Engineer: The target is a ubiquitin-like domain-containing protein from Papaver. Its site mixes aromatic side chains on strands with lysine and arginine on a neighboring helix. How does a nanobody cover the greasy surface while accommodating the charges?

The target sequence is MSGNPGEATEHAGFISLKIKSNDGIEVFFWTKRNIKLLKLMIAYCDRKELDINTIVFLMDGTAIKAEQTPDELQLEDGDEIDAFEQQI

The starting nanobody, numbered sequentially like the target, is QVQLVESGGGSVQAGGSLRLSCAASGQTSDIFVVGWFRQAPGKEREGVAALRVPNGSTYYADSVKGRFTVSLDNAKNTVYLQMNSLKPEDTALYYCAASSIGFADNLDAKDYEYWGQGTQVTVSA

Predicted structure:
Amino acid sequence: MSGNPGEATEHAGFISLKIKSNDGIEVFFWTKRNIKLLKLMIAYCDRKELDINTIVFLMDGTAIKAEQTPDELQLEDGDEIDAFEQQI
Amino acid sequence: QVQLVESGGGSVQAGGSLRLSCAASGQTSDIFVVGWFRQAPGKEREGVAALRVPNGSTYYADSVKGRFTVSLDNAKNTVYLQMNSLKPEDTALYYCAASSIGFADNLDAKDYEYWGQGTQVTVSA
């Protein structure tokens, strides 16, 4: 039983990630390995009051596609995603 | 898709206790965090308590620490808010909320994606 002192149940499949903008501010997230990253991108943009269509998300310099999952990208606990505003 | 239904609200005199329930249904295995929020007339909605499902960690607003306890019954997919030593200032509409994505601040309403309809708690002097 989780939520009460004394016993907890582990939930496999959640990882922590951080999204860092070019201003150096980090936002930490916990999410399942098998969900589409679109959900995380939406949550980030909503929290930052940004237009998702103007933001590029990168992992190690490579653009992340909304249909990809943490598992498909082999993301690990603590991995960093960079968020940049698209230049016109 | 997650549905949340609150129950257990009511009227009580100061010093009394109430237990709120939040029954979750749908894709509940995707839920990372469940939170309780409240809104009093003329005030902004505020976070009260939260529980992270994977490890059971609990979080409380300073105004309720020591008086309120959040807990989870996994078998029933139900989160409880035990409210003891109630005060008139606890009078509010109480909402259960949940999210599949966790953030560092567990008591920020903007970070929650699923919401119940609310249950009224009224504490008379």

Analyst: Every structure and binding effect here is computed rather than measured. Initially, CDR1 and CDR2 meet target F14, W30 and K32. CDR3 lays I101 and F103 against target F29, while its D111 and E113 form salt bridges with target R47 and K39, respectively.

Engineer: What happens with F32A in CDR1 and R52Y in CDR2?

Analyst: Predicted binding is improved, and this mutant becomes the incumbent. Alanine still touches target F14 and W30, and tyrosine replaces arginine against W30. Binder D30 loses its salt bridge to target K32, but binder A104 gains a backbone hydrogen bond with target F28. The loops may settle more closely, though neither mutation can take the credit alone.

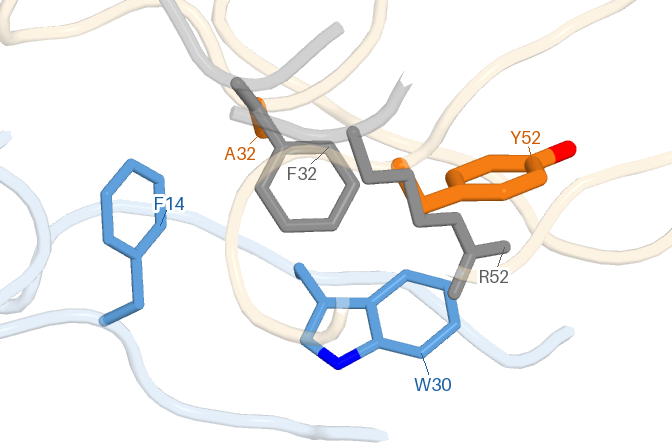
F32A and R52Y near target F14 and W30, with old side chains gray, new ones orange and target residues blue. Only one of the repeated predictions is pictured each time, with dashes for its possible hydrogen bonds; only those that persist from model to model count as bonds in the text.

Engineer: And I101L in CDR3?

Analyst: It scores far below the incumbent. Isoleucine contacts target F29, K39, L40 and A43; leucine trades A43 for T31. The two are equally large and similarly greasy, so the position of the branch probably matters.

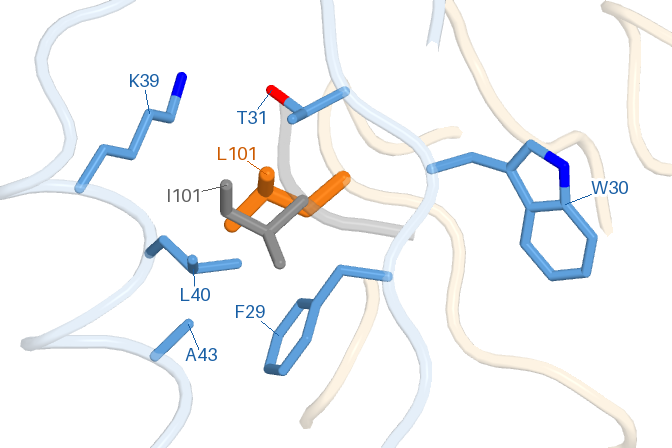
I101L among target F29, T31, K39, L40 and A43.

Engineer: What about a ring there, I101Y?

Analyst: The calculation strongly disfavors it. Tyrosine keeps target F29 and K39 and reaches T31, but leaves L40 and A43. It seems to fit the space between strand and helix poorly, despite new salt bridges elsewhere.

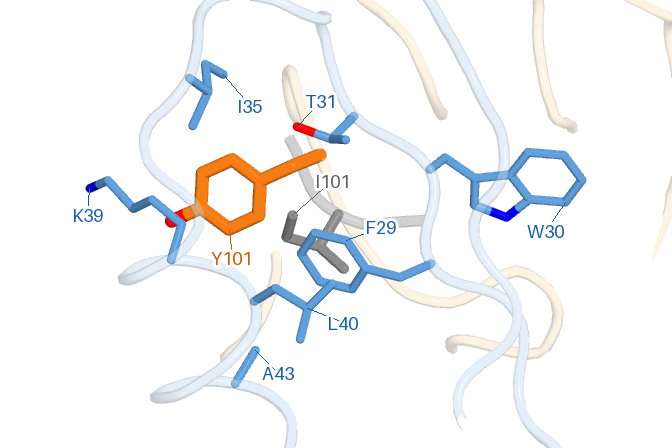
I101Y near target F29, T31, K39 and L40.

Engineer: How does G102T fare, next door?

Analyst: It is predicted to be strongly deleterious. Glycine makes a backbone-to-backbone hydrogen bond with target W30, whereas the threonine mutant cannot be placed reliably. That close approach may require glycine's small size or flexibility.

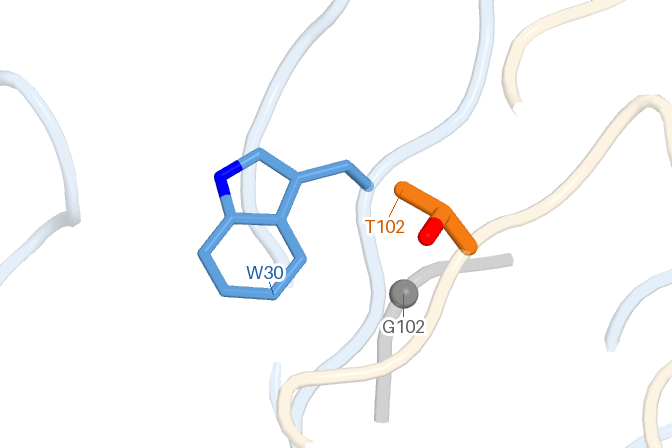
G102T beside target W30.

Engineer: Take I101Q with K110L, both in CDR3.

Analyst: Predicted binding is greatly reduced. Glutamine hydrogen-bonds to target T31 but gives up L40 and A43. Leucine loses the lysine's salt bridge to target E49 and finds no lasting partner, and the binder shifts. Either lost interaction could contribute.

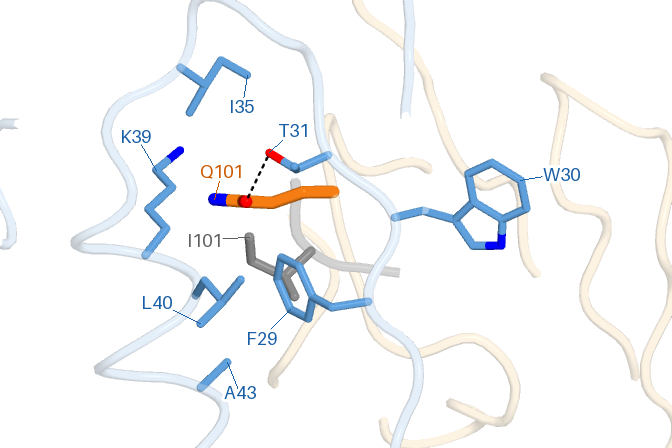
I101Q near target F29, T31, K39 and L40.

Engineer: What of Y52F with K110R?

Analyst: The pair scores far below the incumbent. Phenylalanine still meets target W30, and arginine preserves the bridge to target E49. Binder A32 loses touch with W30, but the contacts hardly explain so large a drop.

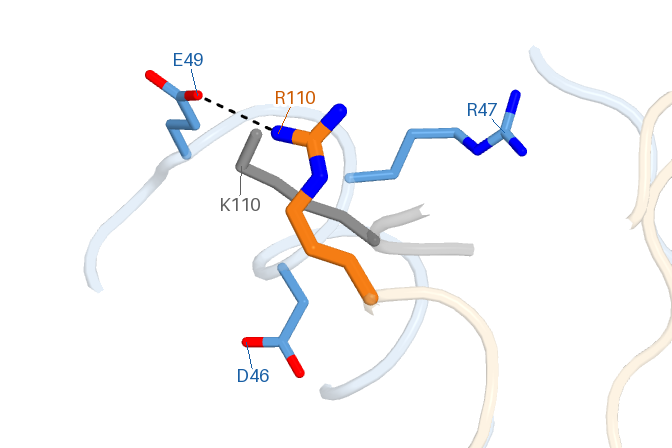
K110R near target D46, R47 and E49.

Engineer: What does D30Y do in CDR1?

Analyst: The calculation favors it, making it the new incumbent. Aspartate only grazes target F14 and K32, while tyrosine rests against K32, N34 and I35. A broad ring plausibly covers the lysine's hydrocarbon stem and the adjoining loop better than a short acid can.

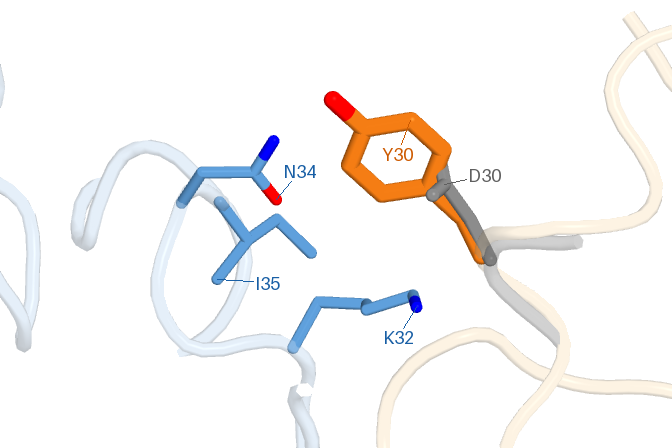
D30Y beside target K32, N34 and I35.

Engineer: Now Y30S with P54R in CDR2?

Analyst: This mutant scores below the incumbent. Serine merely brushes target K32 and I35. Arginine keeps proline's contacts with target F14 and W30 and hydrogen-bonds to S16, but the binder shifts and loses its backbone bond to target F28. Losing the ring, the rigid proline or both may be responsible.

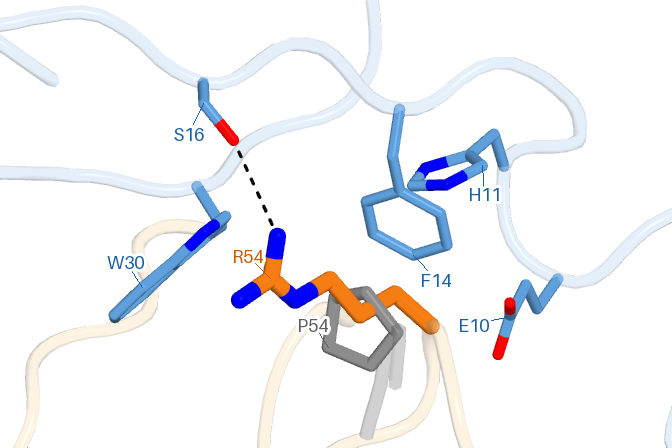
P54R near target F14, S16 and W30.

Engineer: Does I101L behave differently with binder Y30 present?

Analyst: Predicted binding is again greatly reduced. Leucine makes the same exchange of target A43 for T31, and binder A104 also loses its hold on target F28. A changed shape here may disturb the neighboring backbone pairing.

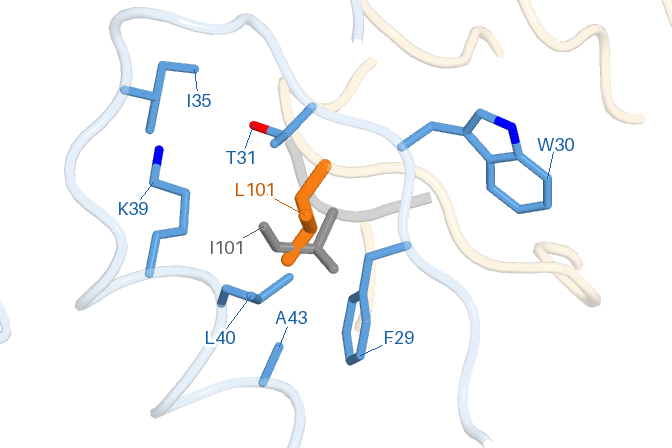
I101L near target F29, T31, K39 and A43.

Engineer: And F103Q in CDR3?

Analyst: It is strongly disfavored by the calculation. Phenylalanine spans target V27, F29, A43 and R47. Glutamine retains F29 and hydrogen-bonds to R47 but leaves V27 and A43, and the backbone bond to target F28 disappears. One polar bond apparently cannot replace that hydrophobic cover.

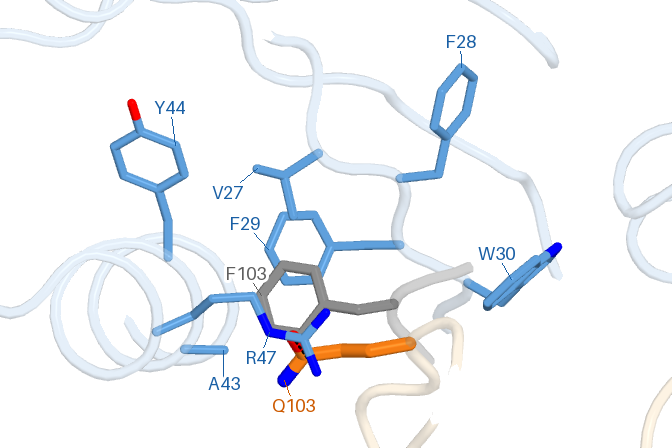
F103Q among target V27, F29, A43 and R47.

Engineer: How about Y30S with S100R in CDR3?

Analyst: The combination is predicted to be deleterious. Position 30 again gives up most of its contact with the target's loop. Arginine loses S100's backbone hydrogen bond with target T31 and lies against I35 and K39, where like charges may repel. The two effects cannot be separated.

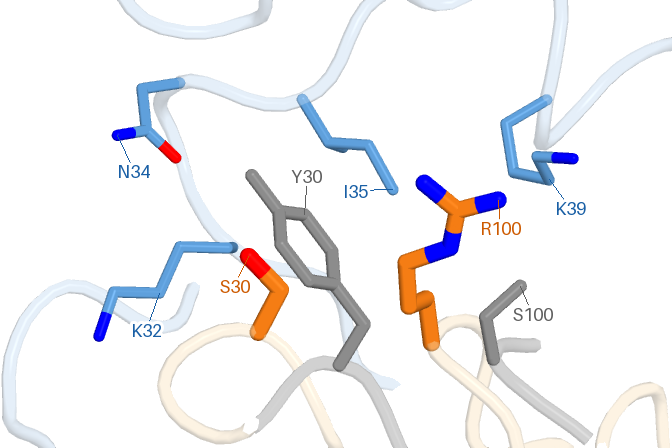
S100R and Y30S near target K32, N34, I35 and K39.

Engineer: What about Y30W?

Analyst: Predicted binding is essentially unchanged, so tyrosine stays. Tryptophan covers the same target residues, K32, N34 and I35, suggesting that either ring supplies enough surface. Binder I101 trades target A43 for I35, so its A43 contact alone seems dispensable.

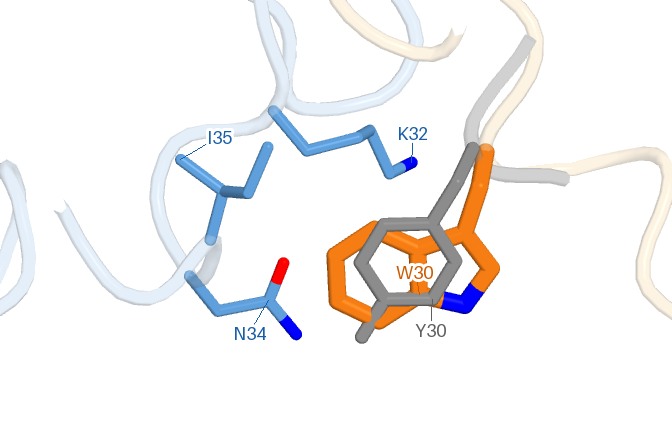
Y30W beside target K32, N34 and I35.

Engineer: And P54W with F103S?

Analyst: Together they score below the incumbent. Tryptophan adds target H11 to proline's contacts, but binder A32, Y52 and N55 all lose target W30. Serine touches target F29 and hydrogen-bonds to R47 while abandoning V27 and A43. Both changes could be costing useful packing.

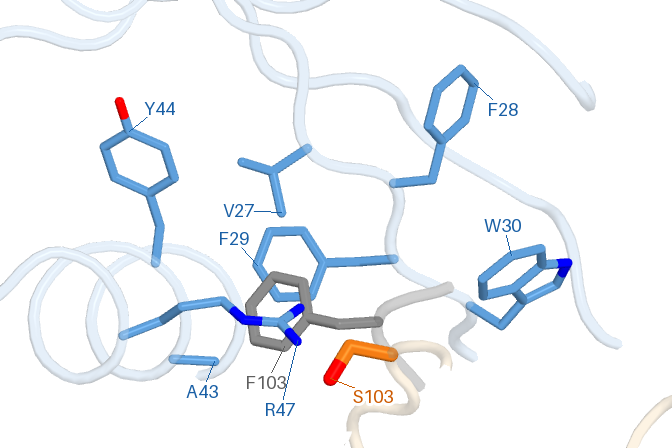
F103S near target V27, F29, A43 and R47.

Engineer: What happens with I101S?

Analyst: The calculation disfavors it heavily. Isoleucine bridges target F29 and the helix, while serine yields no dependable bound arrangement. A small polar side chain presumably leaves that greasy space unfilled.

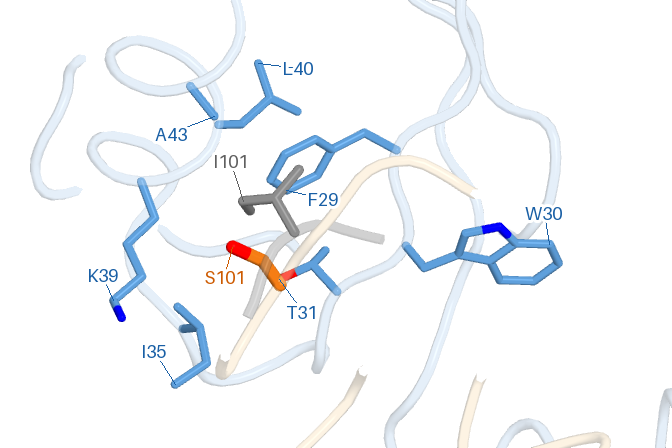
I101S near target F29, K39, L40 and A43.

Engineer: Consider S29R in CDR1 with N55V in CDR2.

Analyst: Predicted binding falls sharply. Arginine, like serine, only skims target F14 and K32, and valine, like asparagine, touches target W30. The contacts leave this result unexplained.

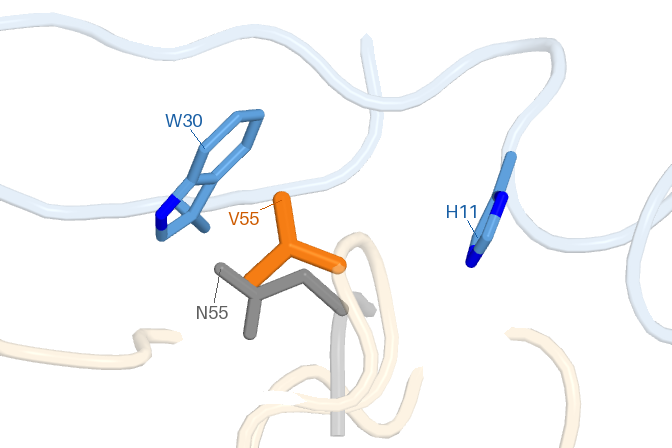
N55V near target H11 and W30.

Engineer: What does Y30K do?

Analyst: It scores far below the incumbent. Lysine gives up the ring's contacts with target K32, N34 and I35 and brings a positive charge close to target K39. Lost packing and repulsion probably add together.

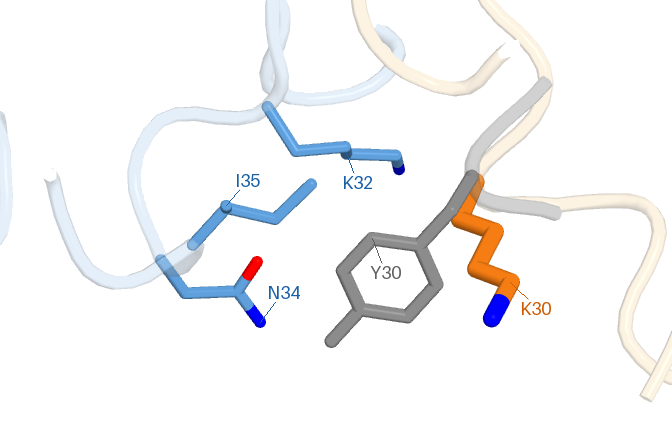
Y30K near target K32, N34 and I35.

Engineer: And F103W?

Analyst: It is predicted to be beneficial and becomes the incumbent. Tryptophan keeps target V27, F29, A43 and R47 and extends to I19, L40 and Y44. The larger ring appears to fill the groove between sheet and helix more completely, outweighing the loss of binder I101's contact with A43 and binder K110's bridge to target E49.

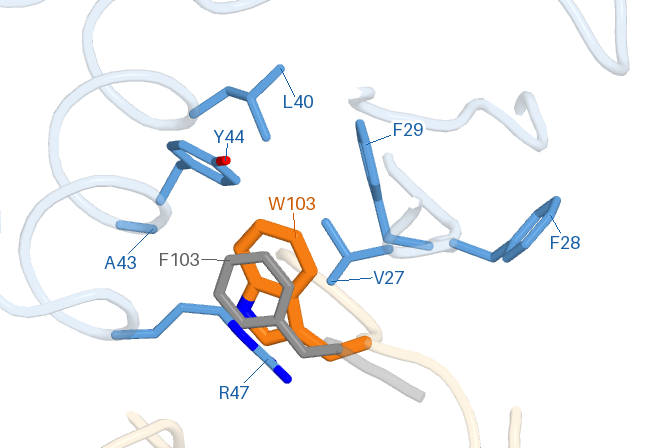
F103W among target V27, F29, L40, A43, Y44 and R47.

Engineer: Which design comes out best overall?

Analyst: The one carrying D30Y, F32A, R52Y and F103W. It scores far above the start, and its interface is predicted with confidence.

Its sequence is QVQLVESGGGSVQAGGSLRLSCAASGQTSYIAVVGWFRQAPGKEREGVAALYVPNGSTYYADSVKGRFTVSLDNAKNTVYLQMNSLKPEDTALYYCAASSIGWADNLDAKDYEYWGQGTQVTVSA

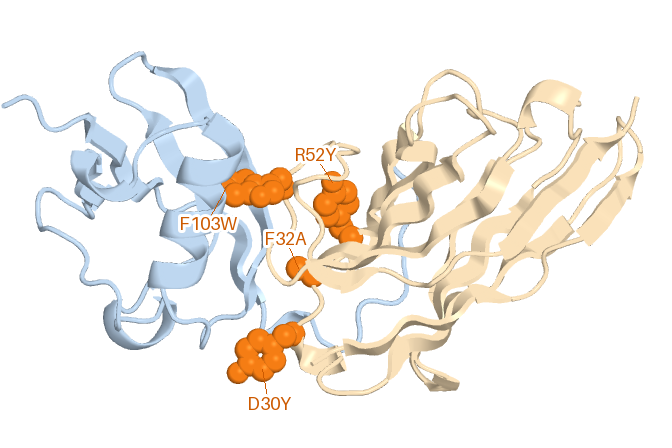
The final complex, with the target pale blue, the binder pale orange and side chains that differ from the start as orange spheres.

Engineer: So what does this target want from a binder?

Analyst: The predictions favor a closely fitted hydrophobic CDR3. That means isoleucine at 101 against target F29, K39 and L40, glycine at 102, and tryptophan at 103 in the groove. The backbones of binder G102 and A104 pair with target W30 and F28, while binder D111 and E113 offset the helix's positive charges.

In CDR1, the predictions favor tyrosine or tryptophan at 30, beside target K32 and N34. Binder A32 and Y52, supported only as a pair, join P54 and N55 around target W30.

They argue against reshaping position 101, even to leucine, putting threonine at 102, placing a small or polar residue at 103, or bringing positive charge near target K39. Here, a new hydrogen bond does not appear to repay lost hydrophobic fit.